# Minibinder mutations against tRNA 2-thiouridine synthesizing protein A

The target is tRNA 2-thiouridine synthesizing protein A from Rhodobacterales.

Target sequence: MTAGAEIDARGLLCPLPVLRLRKALLSLSPGARAVLIATDPAAIIDVPHFCAEAGHRLLGMQDRPDGARAYTVQRGPDPSPDIQTDMTP

Starting binder: SKEFKRLEKRFPEAAKIEYEIADKMSLKEFERIVKVHQEHVDEMPRLIKEMEKNGDDPEDIQFVKDFHKDMTLFLKFVKKMHELKKAQ

In silico complex, binder last:
Amino acid sequence: MTAGAEIDARGLLCPLPVLRLRKALLSLSPGARAVLIATDPAAIIDVPHFCAEAGHRLLGMQDRPDGARAYTVQRGPDPSPDIQTDMTP
Amino acid sequence: SKEFKRLEKRFPEAAKIEYEIADKMSLKEFERIVKVHQEHVDEMPRLIKEMEKNGDDPEDIQFVKDFHKDMTLFLKFVKKMHELKKAQ
């Protein structure tokens, strides 16, 4: 629907933060936003990579006062784009 | 190198983002992140075995297997990018 998700992945190490992000995004509608909160320094490589490969959009990264980083991600379209493109109408 | 160009073309969007990220941090900060990333990639086979032993969701296990393969390749790209940044 329209509800976003916040995924607390503080203390988790690669690949666990993106695994949780993936699971959360699968329960959301295309266009919905999720925020991954992670402390793993590798997440700055993992999250953009995951988004690029899965077709999601990384909207931004924000440092938090507690030392974590928040990654705002927008769920991309469903995985069958050739069915939902110009060939449908 | 030829392998670097192949890796860059395999991950075209991720590579663009990583160039931008690497440009915005110090060499020391980038070095630290690369070391942490390598450690995590090296641990993924053990994590996969633990997940299988624990009976974790097969879809989660398959994701981690696929992510390990992709990250093994992408980390080669990231390390080469680090070498180029170091030469500056």
């Amino acid at each position: 629907m329209t509800a976003g998700a916040e995924i607390d992945a503080r203390g988790l190490l690669c690949p666990l933060p993106v695994l949780r992000l993936r699971k959360a995004l699968l329960s959301l509608s295309p266009g919905a936003r999720a925020v991954l909160i992670a402390t793993d320094p590798a997440a700055i490589i993992d999250v953009p990579h995951f988004c690029a490969e899965a077709g999601h959009r990384l909207l931004g990264m924000q440092d938090r006062p507690d030392g974590a980083r928040a990654y705002t991600v927008q769920r991309g379209p469903d995985p069958s784009p050739d069915i939902q493109t110009d060939m449908t109408p | 190198s030829k392998e670097f160009k192949r890796l860059e073309k395999r991950f075209p969007e991720a590579a663009k983002i990583e160039y931008e990220i690497a440009d915005k941090m110090s060499l020391k900060e980038f070095e630290r992140i690369v070391k942490v990333h390598q450690e995590h990639v090296d641990e993924m086979p053990r994590l996969i075995k633990e997940m299988e032993k624990n009976g974790d969701d097969p879809e989660d296990i398959q994701f981690v297997k696929d992510f390990h393969k992709d990250m093994t390749l992408f980390l080669k790209f990231v390390k080469k990018m680090h070498e180029l940044k170091k030469a500056q």

All structures and changes in binding described here are computational predictions, and none has been checked by experiment.

## I21V

I21V, in the binder's second helix, leaves predicted affinity about the same. Valine is one carbon smaller than isoleucine but still reaches target I44 and M61, so a shorter hydrophobic side chain appears sufficient. The starting design remains the incumbent.

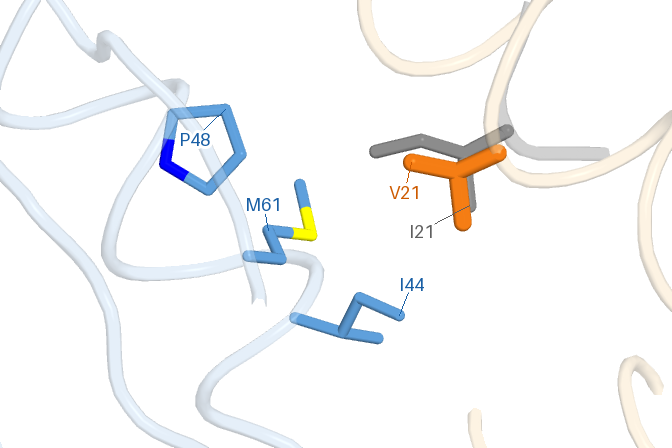
Binder I21V beside target I44, P48 and M61, with the old side chain in gray, the new one in orange and target residues in blue. Each close-up shows one of several predicted models, with close polar atoms joined by dashes; a bond that most other predictions lack is treated as absent in the text.

## F63E

F63E comes out behind in the prediction and is dropped. From the fourth helix, the phenylalanine lies against target V18, L19, R22 and F50. Glutamate keeps L19 and R22 but loses V18 and F50, and binder D60 no longer nestles against target L19 and K23. A carboxylate probably suits this largely hydrophobic patch poorly, even with an arginine nearby.

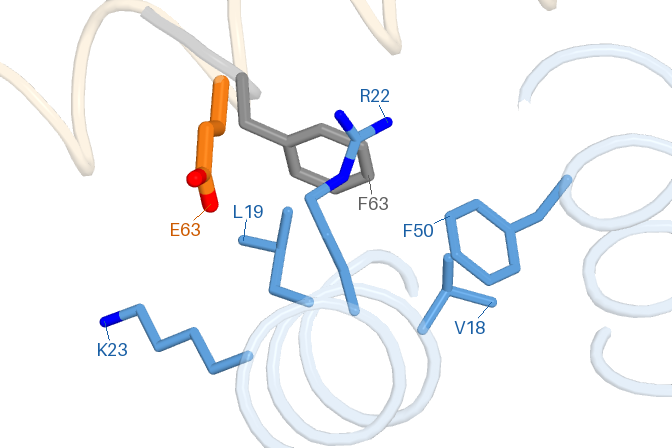
Binder F63E with target V18, L19, R22, K23 and F50.

## F11R

With F11R, in the loop after the first helix, predicted affinity decreases. The aromatic ring rests on target H49 and E53, whereas arginine finds no lasting partner, although it could in principle pair with E53. Binder A14 and E18 also lose touch with target H49 and I45, respectively. The ring likely helps seat this part of the binder, and F11 stays.

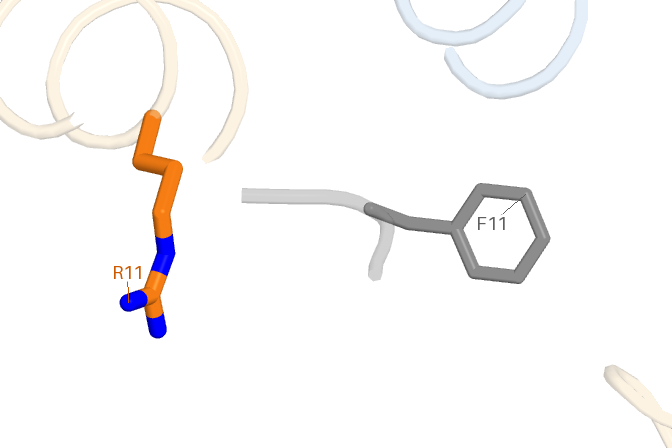
Binder F11R, with the old binder overlaid on the new pose and no target residue near enough to show.

## H37D

H37D, in the third helix, is expected to help. Histidine touches target A42 and I45 and forms a hydrogen bond with D46. Aspartate keeps only A42 and puts a negative charge near D46, which would normally be unfavorable. Meanwhile, binder I33 replaces V36 against target P41, and binder A14 leaves target H49. These contacts do not explain the gain. The H37D design becomes the incumbent.

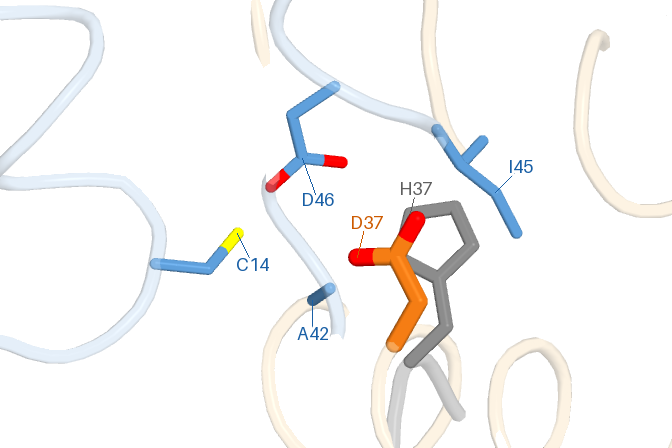
Binder H37D with target C14, A42, I45 and D46.

## I33T

The prediction is essentially unchanged by I33T. In the incumbent, this third-helix isoleucine spans target P41 and I45. The smaller, more polar threonine retains only I45, which binder E18 stops touching. Full hydrophobic coverage seems dispensable here, but the mutation brings no advantage and is not kept.

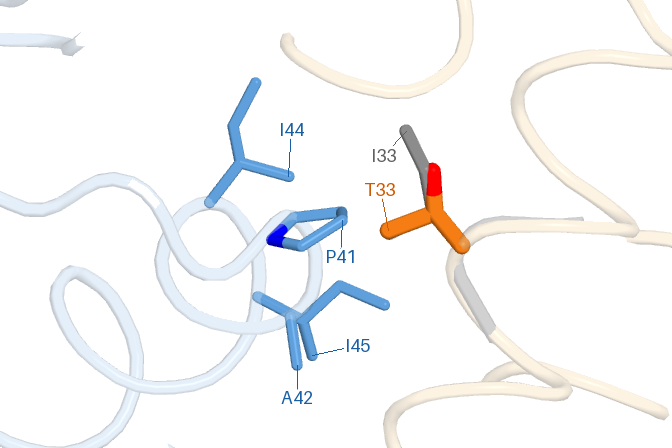
Binder I33T with target P41, A42, I44 and I45.

## E18T

E18T yields a better predicted binder. The second-helix glutamate leans on target I45, while threonine makes no persistent contact, and binder A14 returns to target H49. Removing a long, charged side chain from beside a hydrophobic residue may let the helix settle more comfortably, though the contacts do not establish this. The incumbent now carries H37D+E18T.

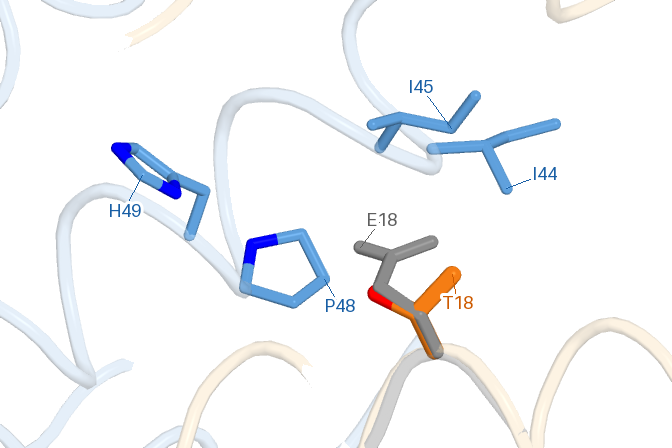
Binder E18T with target I44, I45, P48 and H49.

## D70T

D70T neither helps nor hurts appreciably in the prediction. The fourth-helix aspartate sits near the like charge of target E53. Threonine removes that pairing and forms a hydrogen bond with target H49, which binder F67 now touches too. However, binder E13 loses target A52, and binder I21 shifts from target P48 to I44. The local gains may be small or offset, and D70 stays.

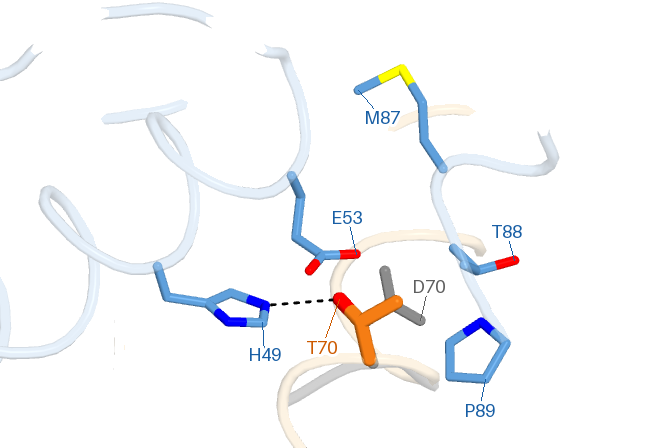
Binder D70T with target H49, E53 and the C-terminal M87, T88 and P89.

## L75F

L75F, in the fourth helix, is expected to hurt. Leucine only grazes target I45. Phenylalanine makes fuller contact with it, but the neighboring binder F74 loses its own hold on I45. The added ring may be displacing a useful interaction, so extra hydrophobic bulk need not mean better packing. The incumbent keeps L75.

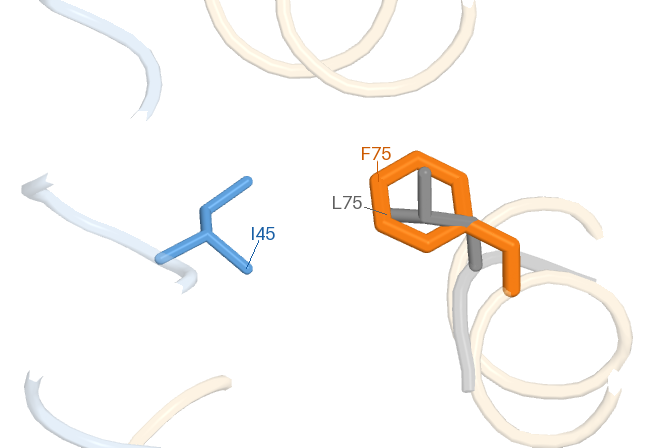
Binder L75F with target I45.

## K49R

Predicted affinity holds steady with K49R. Neither lysine nor arginine at this third-helix position engages the target consistently. Exchanging one positive side chain for another away from the interface would be expected to matter little, and the incumbent stands.

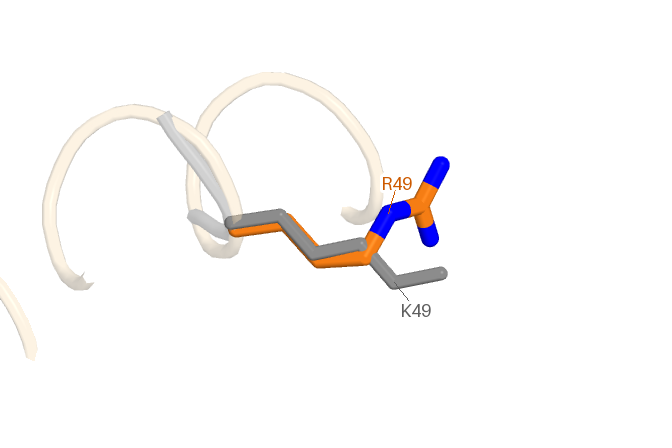
Binder K49R, with no target residue within drawing range.

## D70S

D70S comes out level with the incumbent in the prediction. Like threonine, serine trades the charge next to target E53 for a hydrogen bond to target H49. Again binder F67 gains H49, and binder I21 moves from target P48 to I44. Since neither hydroxyl side chain helps, the apparent repulsion probably costs little. The mutation is set aside.

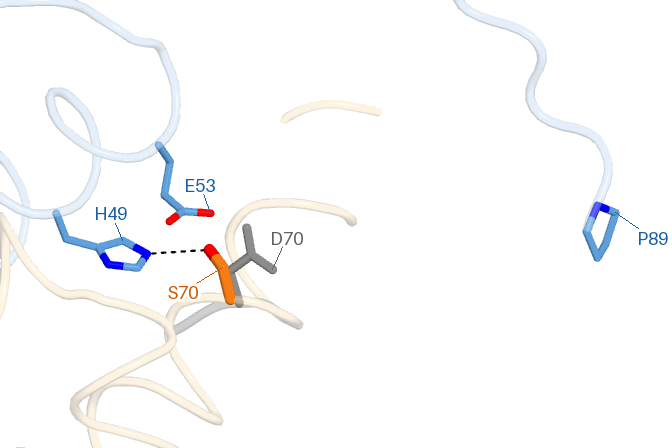
Binder D70S with target H49, E53 and P89.

## H40N

H40N, in the third helix, has little effect on predicted binding. Histidine lies against target L13 and C14 and makes a hydrogen bond to D40. Asparagine gives up L13 but preserves the rest, suggesting that a smaller polar group can do much the same job beside this target loop. H40 is retained.

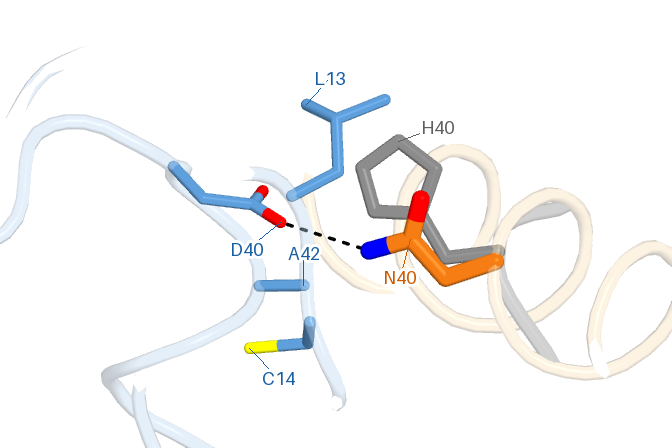
Binder H40N with target L13, C14, D40 and A42.

## V36N

V36N makes neither a better nor a poorer predicted binder. The third-helix valine touches target P41, whereas asparagine forms a hydrogen bond with the adjacent D40. A polar interaction seems able to stand in for a small hydrophobic one here. The incumbent is unchanged.

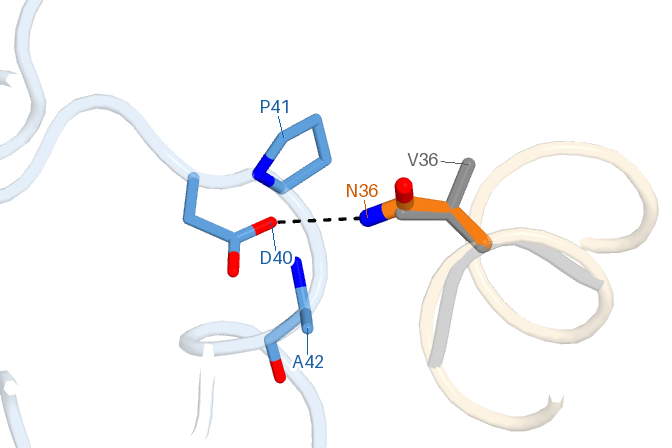
Binder V36N with target D40, P41 and A42.

## V36I

V36I also ties with the incumbent in the prediction and is not adopted. Isoleucine meets target P41 just as valine does, and binder I21 picks up target I44. The extra carbon finds no new partner, and together with V36N this points to a tolerant position.

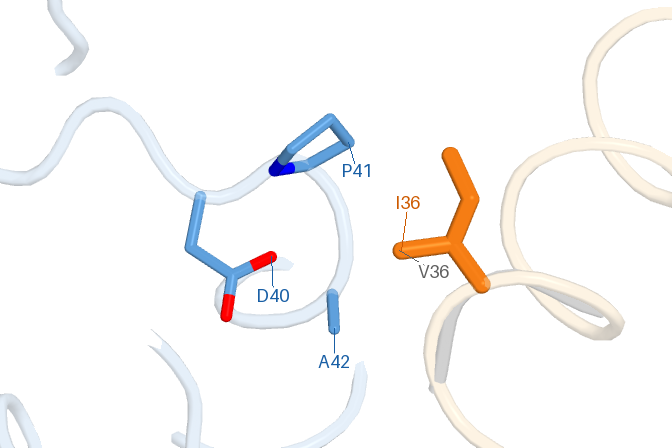
Binder V36I with target D40, P41 and A42.

## E59R

Reversing a fourth-helix charge with E59R leaves predicted affinity roughly where it was. Both glutamate and arginine merely brush target R22, probably too loosely for attraction or repulsion to count for much. E59 remains.

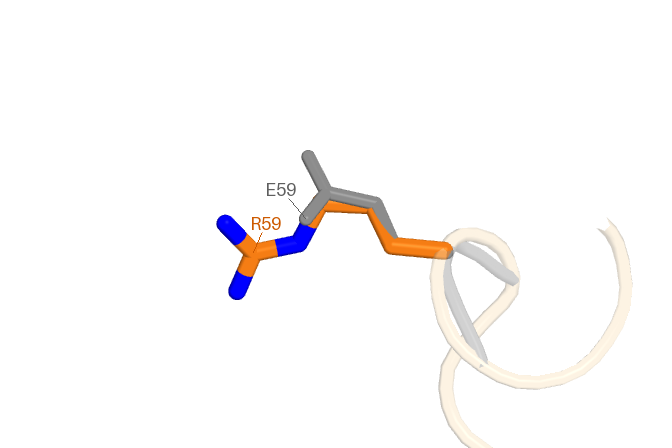
Binder E59R, with no target residue close enough to appear.

## R32I

No meaningful change in binding is predicted for R32I. In the incumbent, this third-helix arginine makes only glancing contact with target P41. Isoleucine has no stable contact, so its hydrophobic surface apparently goes unused. The mutation is not carried forward.

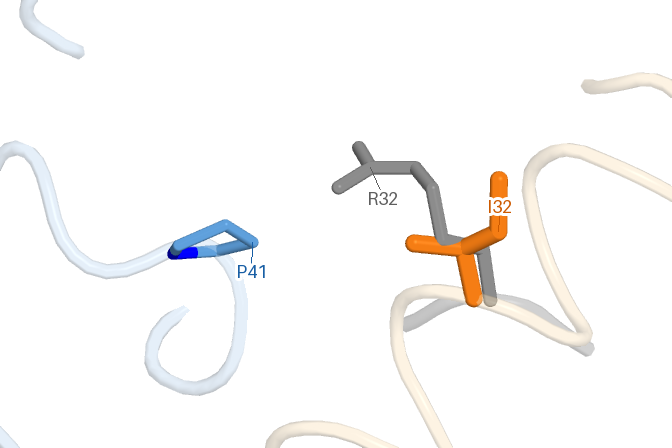
Binder R32I with target P41.

## A14F

A14F comes out far behind in the prediction. The second-helix alanine sits against target H49. Phenylalanine keeps that contact and adds target A52, which binder E13 loses, while binder I21 gains target I44. The contacts alone do not account for so large a drop. A plausible reading is that the ring crowds a closely fitting part of the interface. The incumbent keeps A14.

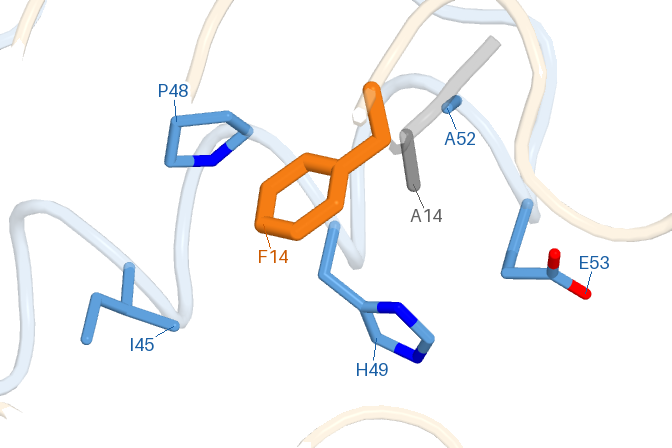
Binder A14F with target I45, P48, H49, A52 and E53.

## F63R

F63R is a poorer predicted binder than the incumbent and is discarded. Arginine loses phenylalanine's contacts with target V18, L19 and F50, and is left against the similarly charged R22. As with F63E, binder D60 loses its packing against target L19 and K23. Because both charges hurt, loss of the hydrophobic ring is the likely common cause.

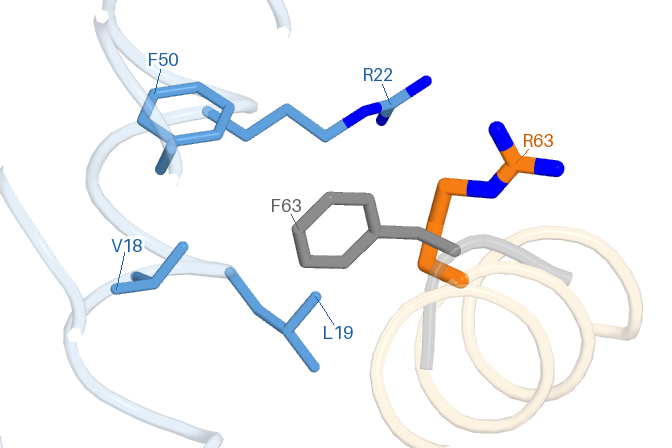
Binder F63R with target V18, L19, R22 and F50.

## R32Q

R32Q is neutral in the prediction, so R32 stays. Glutamine gives up arginine's faint contact with target P41, while binder F30 gains target I45. As with isoleucine, removing the positive charge makes little difference, suggesting that this position contributes little.

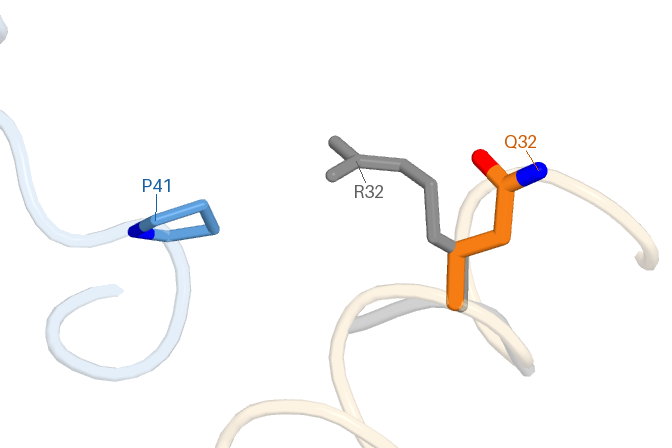
Binder R32Q with target P41.

## Final design: H37D+E18T

The best design overall carries H37D+E18T. It comes out far ahead of the starting binder in the prediction, and its interface is modelled with confidence.

Final sequence: SKEFKRLEKRFPEAAKITYEIADKMSLKEFERIVKVDQEHVDEMPRLIKEMEKNGDDPEDIQFVKDFHKDMTLFLKFVKKMHELKKAQ

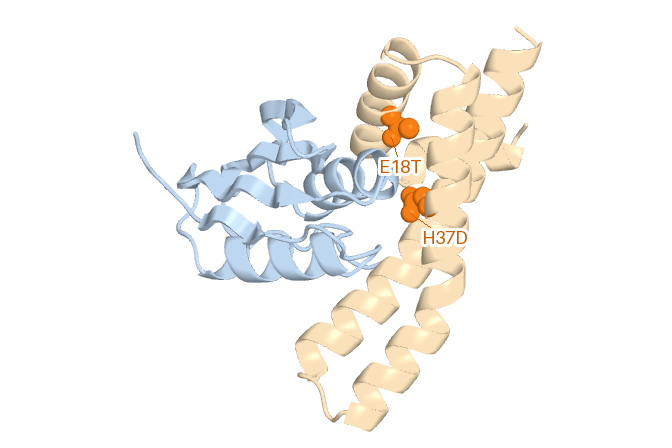
The final complex, with the target in pale blue, the binder in pale orange and the side chains of H37D+E18T as orange spheres.

## What the predictions favor for this target

The predictions favor keeping aromatic rings at binder position 63, against target V18, L19, R22 and F50, and at position 11, against target H49 and E53. Position 14, facing target H49, does much better with small alanine than with phenylalanine. Aspartate at 37 and threonine at 18 are preferred to the larger originals, both of which touched target I45, although the reasons remain uncertain.

Other parts of the modelled interface were never mutated, so their importance is inferred from contacts alone. Hydrophobic binder residues M44, L47, V64 and F67 surround target P15, I17 meets target P48, and M71 and F74 cover target H49. Binder R10 and D60 form salt bridges with target E53 and K23, respectively.

Binder positions 21, 32, 33, 36, 40, 49, 59 and 70 accept the substitutions tried without a predicted gain, even when a new hydrogen bond forms. The changes to avoid are either charge at 63, arginine at 11, and a bulky ring at 75 or, above all, at 14.